Swapping residues in a minibinder against a SCAN box domain-containing protein

The starting design is an 86-residue helical minibinder, modelled against a SCAN box domain-containing protein from Boreoeutheria. All structures and changes in binding here come from computation, not from measurement.

Target sequence: SPEKQPRMTTFLEHEEQKGLLIVKAEDHYRGQDSMSQKSSPHRRELFRQHFRKLCYQDTPGPREALTQLWDLCRQWLRPECHTKEQILDLLVLEQFLSILPRDLQAWVQAHHPETGEEAVTVLEDLERKLDEPQKQ

Starting design: SEEEAEKARIRRKLKEIGEIAEANILKYLRKERNGEEVEEADDEDAEIAGNYFKPASQIADNPEAFEKLYEEFMRIMEERAKARAQ

Predicted starting complex, target first:
Amino acid sequence: SPEKQPRMTTFLEHEEQKGLLIVKAEDHYRGQDSMSQKSSPHRRELFRQHFRKLCYQDTPGPREALTQLWDLCRQWLRPECHTKEQILDLLVLEQFLSILPRDLQAWVQAHHPETGEEAVTVLEDLERKLDEPQKQ
Amino acid sequence: SEEEAEKARIRRKLKEIGEIAEANILKYLRKERNGEEVEEADDEDAEIAGNYFKPASQIADNPEAFEKLYEEFMRIMEERAKARAQ
């Protein structure tokens, strides 16, 4: 086996284990306290993914599909907690992340940016370090 | 408190994962920018480290899941470093 990693039960199983750990962490956040729910970017990301991946064939019909999309969208973007400009920023952030090369996308997502400006800051910090002489 | 000490320990380990991931992505990017040939192992190290850093940052409040991920990541990166030194 290997992929080039020395073992991680296999690279394919690594991807499955990573997904499982994320689900367990999200269950932990839901059970901790109400403040974790209000600042739960992981729950927001889950709703975004469900919104984007909803398949019409998995719904009972068009009315239900539209209703599910509205429910997912409201939980993802939380219009009761955001201004119109903040919602636009979240949509722009989604697209910005999607156009990044895979390694950069993963790096930015690990910093949990909530705005496009935060995502740009993460990348500009990385580029600044890239331009510095190596230390040690 | 014991809870605060555990959080500090997890925070320290998460910072360690992030530093390893940053070093690997910078190594990969520097070779690309300098026109140096990027080895397949450099690309793989950057990908693996990023694939561990993202979920580690998401589960930092779950000590048991975090510790399992941390130990797995450190073992993998150590074994890969040994293999590349040979």

The binder sits mainly on its first two helices. Helix 1 lays E22, I25, L26 and L29 across a patch formed by target W107, L126, K129 and L130, with salt bridges from binder E22 to target K129 and binder R33 to target D131. Helix 2 puts F53 against target W107, A110 and H111, while binder S57 hydrogen-bonds to target H112. Each round edits the best design so far, and swaps always name binder positions.

1. The swaps are A21M and N62L. In helix 1, A21 just grazes target W107, and loop residue N62 brushes target A25 and H28. Together they yield a predicted looser binder than the start. The variant cannot be placed reliably on the target, so there are no new contacts to read and no way to divide the blame.

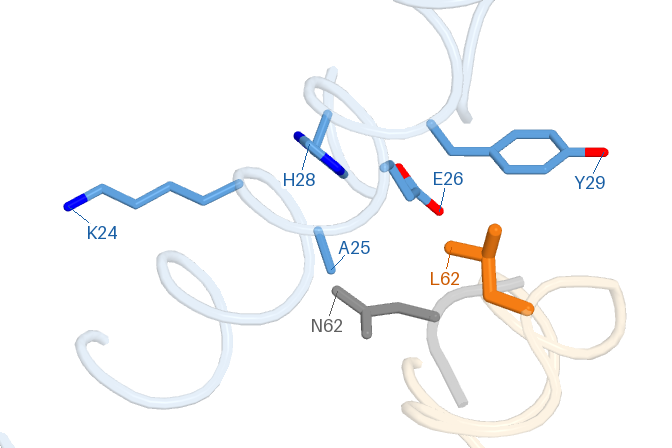
N62L near target A25, H28 and Y29, with the old side chain gray, the new one orange and target residues blue. The close-ups each come from a single predicted structure, whose polar contacts are dashed; the text follows the consensus of the predictions, so the two can differ.

2. This round pairs E22N with E79Q. E22 lies against target W107 and K129 and salt-bridges to the latter, while E79 in helix 3 salt-bridges to target R7. The pair is a predicted loss for binding. No dependable placement emerges. Both swaps remove a negative charge that had a positive partner, so either could be responsible.

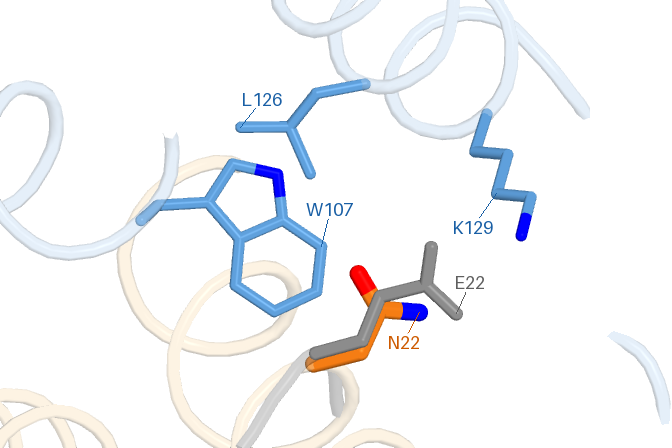
E22N laid onto the earlier design's pose, with target W107, L126 and K129.

3. Next is P55E, replacing a helix 2 proline that rests on target K18 and I22. Versus the start, it is predicted to bind far better, and it is carried forward. The binder repositions, and E55 meets target M8, while binder L29 leaves target L126 and binder Q58 loosens from target H42. Proline lacks the backbone NH that a helix uses for hydrogen bonding, so a more regular helix 2 may matter more than the new contact.

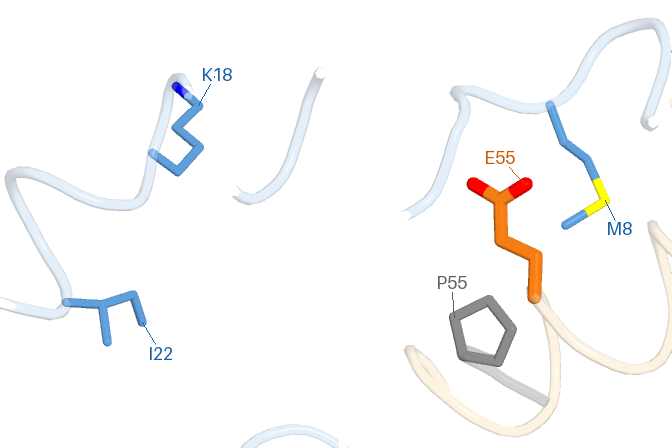
P55E with target M8, K18 and I22.

4. E22W puts a bulky aromatic in place of the glutamate that touches target W107 and pairs with K129. The variant is modelled as a far worse binder than the best design so far. It finds no convincing position on the target. Tryptophan cannot make the salt bridge and may also crowd the site.

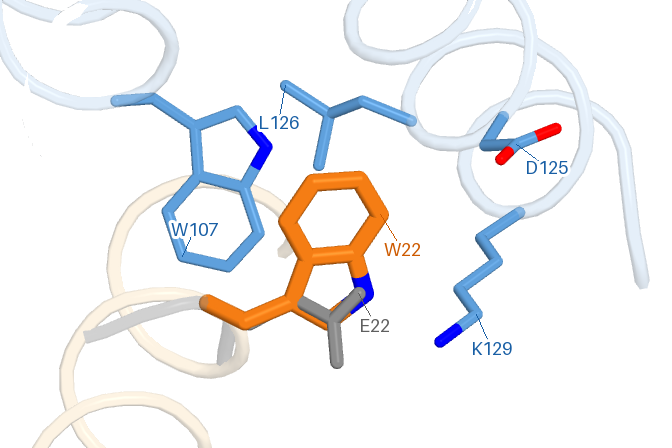
E22W laid onto the earlier design's pose, with target W107, D125, L126 and K129.

5. N51P and F53A both fall in helix 2, where N51 now skims target A106 and F53 sits against target W107, A110 and H111. Computed binding is much weaker than for the best design so far. The arrangement of the complex is uncertain. Losing a large hydrophobic ring and putting proline into a helix are both plausible causes.

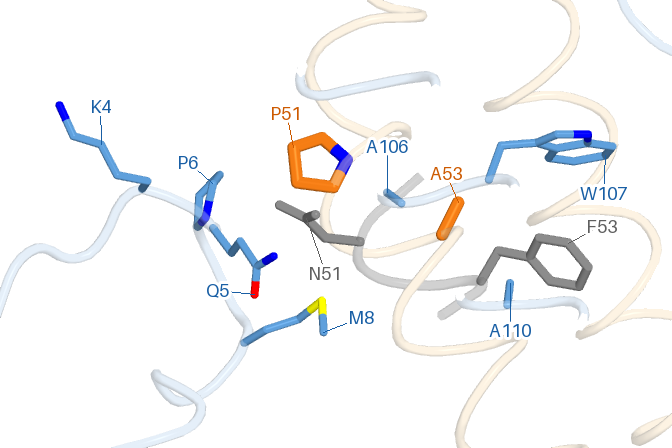
F53A and N51P laid onto the earlier design's pose, with target residues including A106, W107 and A110.

6. E71D shortens a helix 3 glutamate that has no lasting contact with the target. It yields a binder predicted to be about equivalent, and is not kept. D71 stays clear of the target too. The binder moves and its E55 parts from target M8, which suggests that this contact is not what made round 3 work.

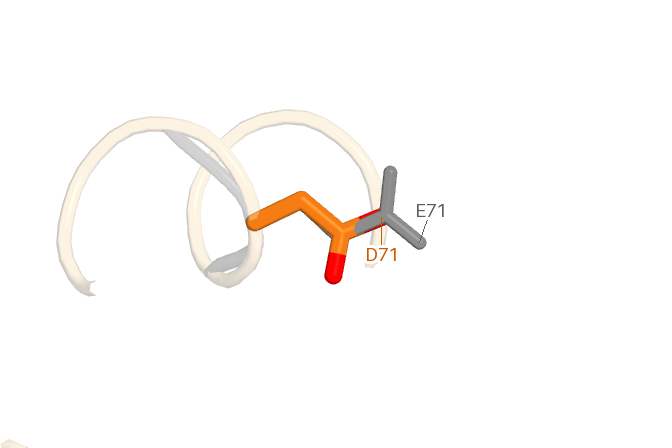
E71D, with the old binder laid onto the new pose and no target residue close enough to draw.

7. A21V enlarges the alanine at the edge of target W107. The swap is a large predicted loss for binding. V21 now presses on W107, and the binder resettles, with its K54 hydrogen-bonding to target Q109 and its Q58 meeting target H42. The added contacts don't explain the loss. Possibly there is too little room beside W107, and valine also suits a helix less well than alanine.

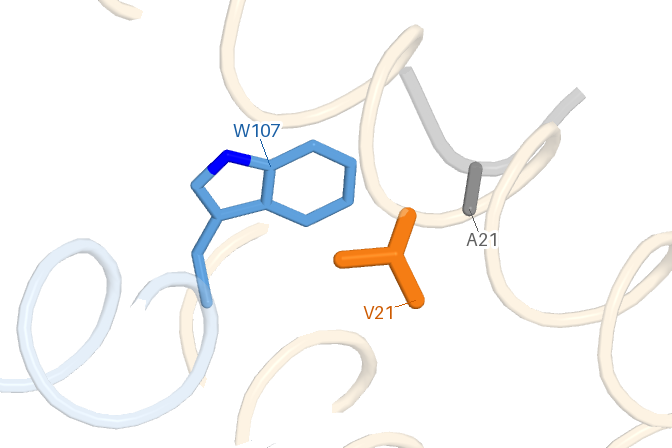
A21V beside target W107.

8. D45T changes a helix 2 aspartate that makes no consistent target contact. Versus the best design so far, it is expected to bind worse. T45 makes none either, but the binder shifts: its K54 gains a hydrogen bond to target Q109, its D43 loses a salt bridge to target R102, and its E55 leaves target M8. The effect looks indirect, perhaps through the shape of the start of helix 2.

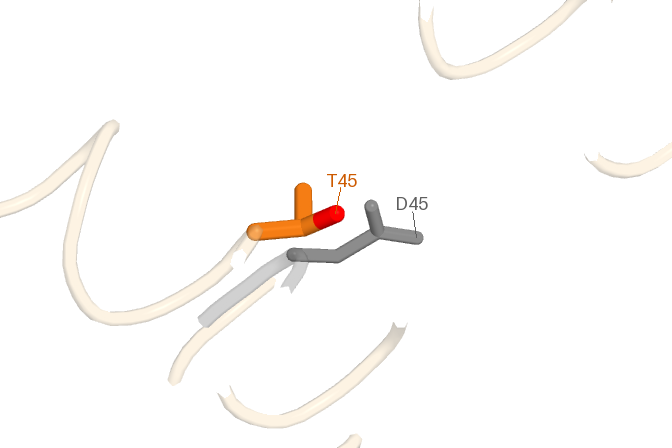
D45T, with no target residue close enough to draw.

9. K54A and E55Q alter neighbours in helix 2, which touch target Q109 and M8 respectively. The variant is a worse binder in the model than the best design so far. A54 contacts target A106 and A110 instead of Q109, Q55 has no regular partner, and the repositioned binder loses the salt bridge from its D43 to target R102. Shorter reach at 54 or lost charge at 55 could each contribute.

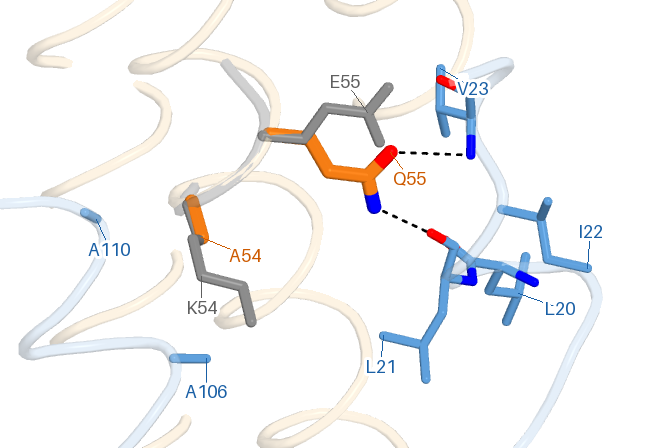
K54A and E55Q, with the old binder laid onto the new pose and target residues including I22, V23, A106 and A110.

10. This round combines E22R, K54P and S57G. E22 pairs with target K129, K54 leans on target Q109, and S57 touches target A110 and hydrogen-bonds to H112. Predicted binding is far weaker than for the best design so far. No trustworthy complex results. Each swap is suspect, since arginine faces a like charge in K129, and proline and glycine both tend to destabilize helices.

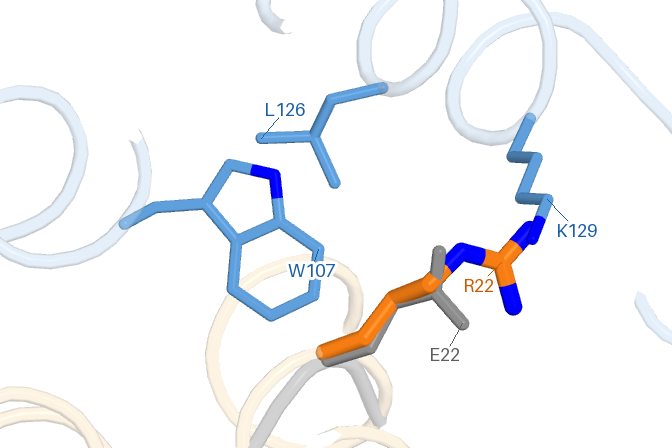
E22R laid onto the earlier design's pose, with target W107, L126 and K129.

11. I25M replaces the helix 1 isoleucine resting on target W107. It yields a much looser binder by prediction. M25 reaches target D103 and L126 instead, and the binder shifts, picking up contacts with target L126, Q109 and H42 elsewhere but losing the salt bridges from its D43 and E47 to target R102. The compact, branched isoleucine probably fits W107 in a way flexible methionine does not.

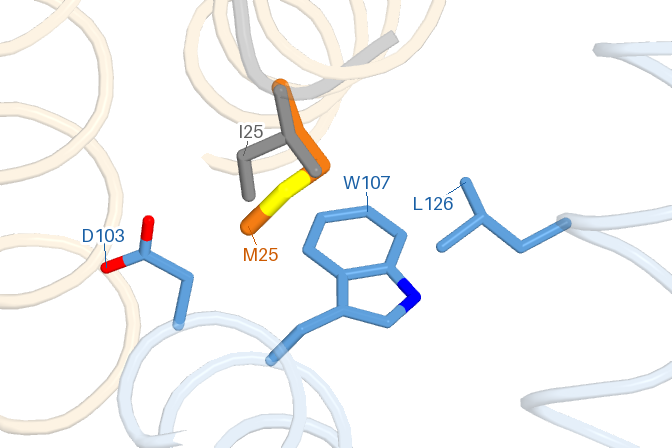
I25M with target D103, W107 and L126.

12. K54L and Q58F make helix 2 more hydrophobic. K54 contacts target Q109, while Q58 only brushes target F11, H42 and H112. The pair is a predicted gain for binding and becomes the best design so far. L54 covers target A106, Q109 and A110, and F58 nestles against target H42, E45 and H112. As the binder adjusts, its R33 hydrogen-bonds to the backbone of target L130 and its E55 leaves M8. More buried surface is the likely benefit, though this round cannot separate the swaps.

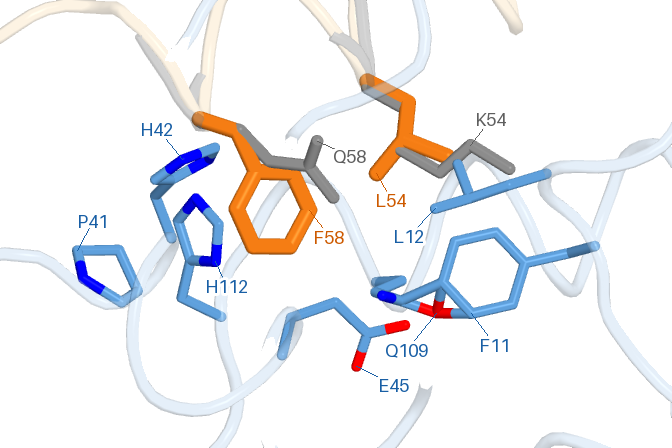
K54L and Q58F, with the old binder laid onto the new pose and target residues including H42, E45, Q109 and H112.

13. L26V trims a leucine that spans target L126, K129 and L130. Versus the best design so far, it is modelled to bind about equally well, and L26 stays. V26 keeps only L130, while a shift lets the backbone of binder D43 hydrogen-bond to target R102. The position seems to tolerate a smaller hydrophobic residue, perhaps helped by that compensation.

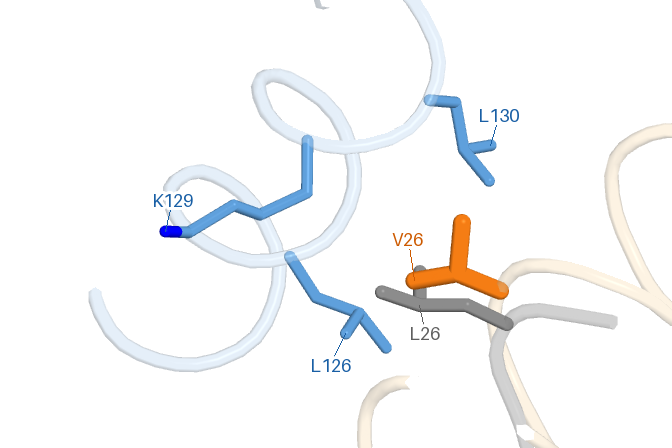
L26V with target L126, K129 and L130.

14. L54A cuts back the leucine lying over target A106, Q109 and A110. The variant is a predicted worse binder than the best design so far. A54 retains both alanines but misses Q109, and the binder moves, breaking the hydrogen bond from its R33 to target L130. This echoes round 9 and suggests that length matters at 54.

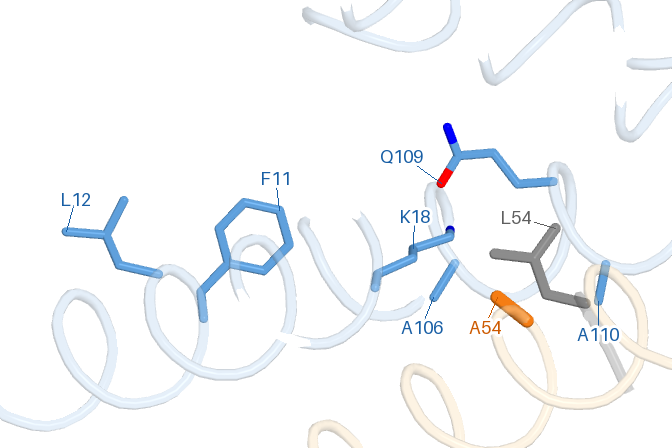
L54A with target residues including A106, Q109 and A110.

15. N51T comes with L54K, which restores the original lysine. N51 lightly touches target I22 and A106, and L54 covers target A106, Q109 and A110. Computed binding is on par with the best design so far, so neither swap is adopted. T51 still grazes A106 and K54 reaches A106 and Q109, although binder R33 loses its hydrogen bond to target L130 as the binder shifts. Lysine's long carbon chain can apparently stand in for leucine. That hints that F58 drove round 12, with N51T as a possible confounder.

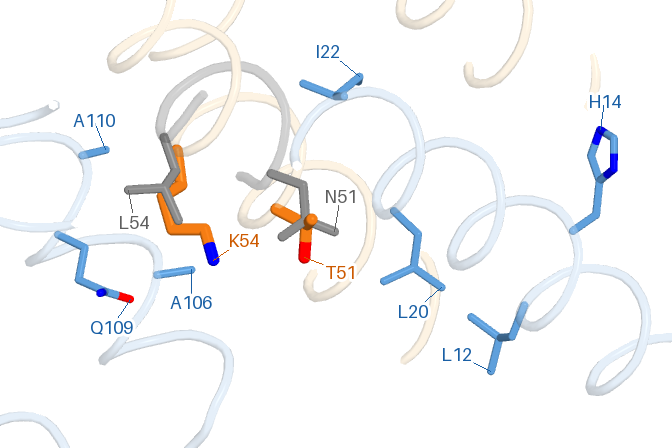
L54K and N51T with target residues including I22, A106, Q109 and A110.

16. A21L and S57T each add bulk, where A21 skims target W107 and S57 touches target A110 and hydrogen-bonds to H112. Together they yield a far looser binder in the model. L21 contacts W107, and T57 keeps serine's partners but loses a backbone hydrogen bond to H112. Elsewhere the binder gains contacts with target F11 and L12, while its L54 leaves target A106 and its R33 stops hydrogen-bonding to L130. Crowding at 21 would fit rounds 1 and 7, but S57T may share the blame.

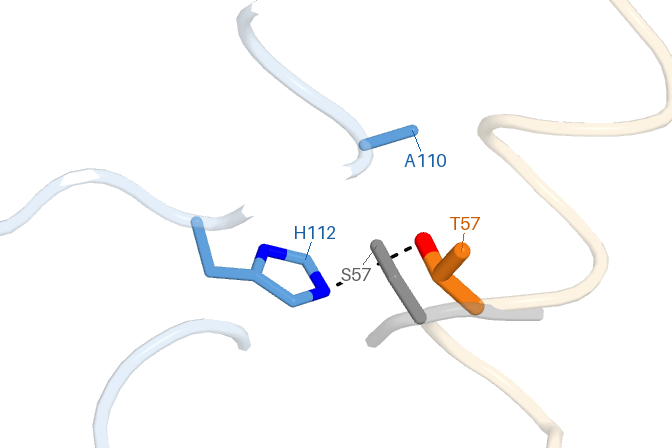
S57T with target A110 and H112.

17. R30K exchanges one positive residue for another in helix 1. R30 hydrogen-bonds to the backbone of target K129 and lies along L130 and Q134. The swap is predicted to be roughly binding-neutral and is not kept. K30 holds only the L130 contact, so arginine's extra interactions seem to add little.

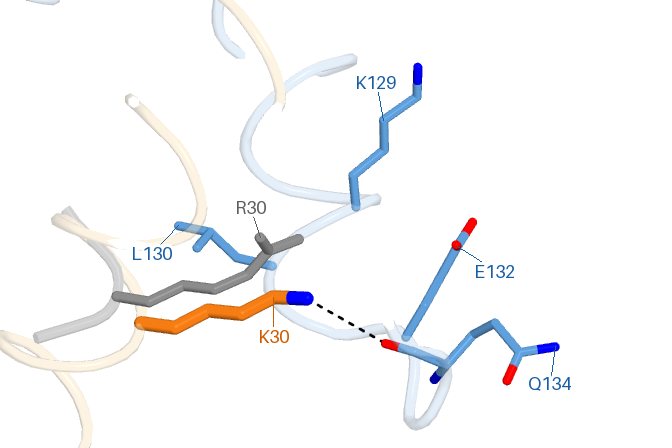
R30K with target K129, L130, E132 and Q134.

18. L54T puts a short polar residue in place of the leucine over target A106, Q109 and A110. Versus the best design so far, it is expected to bind worse. The binder shifts, and T54 trades that packing for a hydrogen bond to the backbone of A106. Like alanine, threonine is probably too short to reach across to Q109.

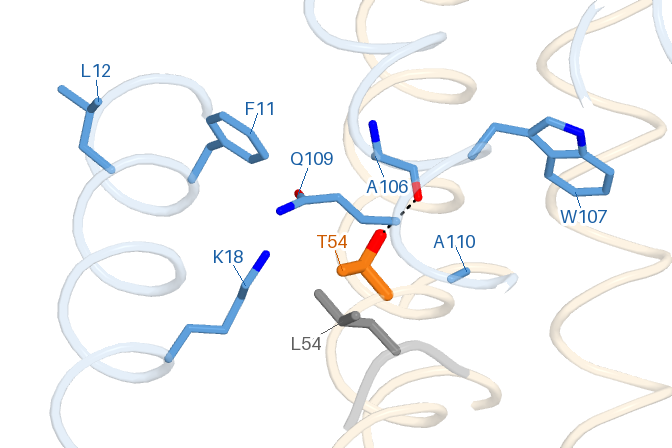
L54T with target residues including A106, Q109 and A110.

19. The swaps are L29W, I48V and I59Q. L29 touches target L130, while I48 and I59 have no persistent target contacts. The variant is a predicted better binder than the best design so far, and all three are kept. W29 spreads over target P101, D103, L104 and L130 and hydrogen-bonds to D103. V48 stays clear, and Q59 brushes target A25 and H42. In the adjusted complex, binder A46 meets target D103, the backbone of binder F58 hydrogen-bonds to target H42, and binder D43 no longer sits near the like charge of D103, though binder R33 loses its hydrogen bond to L130. Tryptophan, with a broad ring and an NH donor, looks like the main contributor, but it is not tested alone.

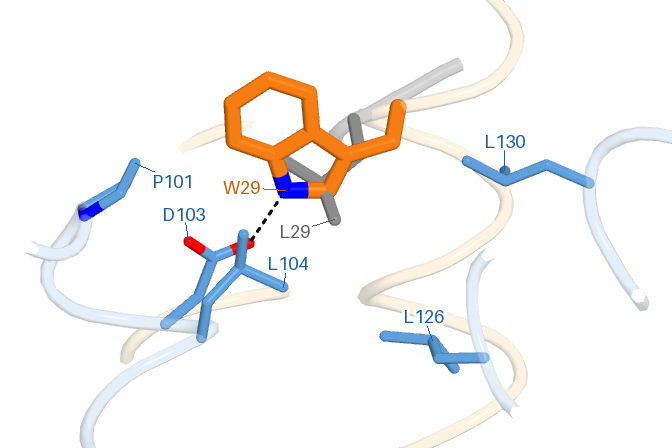
L29W with target P101, D103, L104, L126 and L130.

The best design overall is the one from round 19, carrying L29W, I48V, K54L, P55E, Q58F and I59Q. It is predicted to bind far better than the start, with a confidently modelled interface.

Final design: SEEEAEKARIRRKLKEIGEIAEANILKYWRKERNGEEVEEADDEDAEVAGNYFLEASFQADNPEAFEKLYEEFMRIMEERAKARAQ

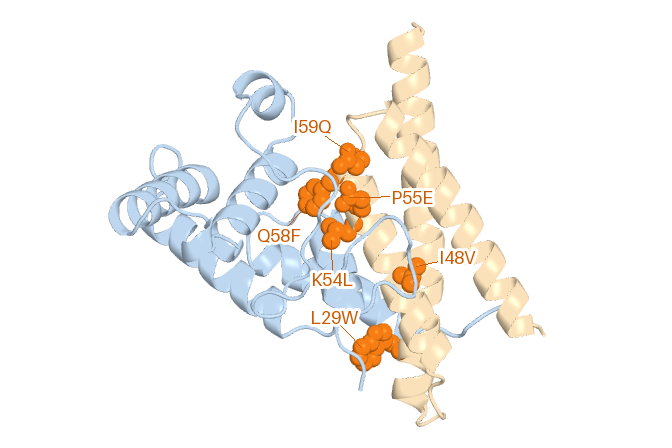
The final complex, with the target pale blue, the binder pale orange and side chains that differ from the start as orange spheres.

So what does this target want? On binder helix 1, the predictions favor a small alanine at 21 and isoleucine at 25 beside target W107, with glutamate at 22 to pair with target K129. Position 26 takes leucine or valine against target L130, and 30 takes arginine or lysine. The best design adds tryptophan at 29, filling the surface between target P101, D103, L104 and L130, and retains the salt bridge from R33 to target D131, which no swap tests.

On helix 2, they favor glutamate over proline at 55 and a long side chain, leucine or lysine, at 54 to reach target A106 and Q109. Phenylalanine at 53 against target W107, serine at 57 bonding to target H112, and phenylalanine at 58 between target H42 and H112 also fit the results, though each is changed only alongside other swaps.

The predictions argue against extra bulk at 21, giving up the acid at 22, methionine at 25, threonine at 45, short side chains at 54 and, probably, proline within helix 2. Extra contacts alone are a poor guide, since several variants gain some and are still predicted to bind much worse.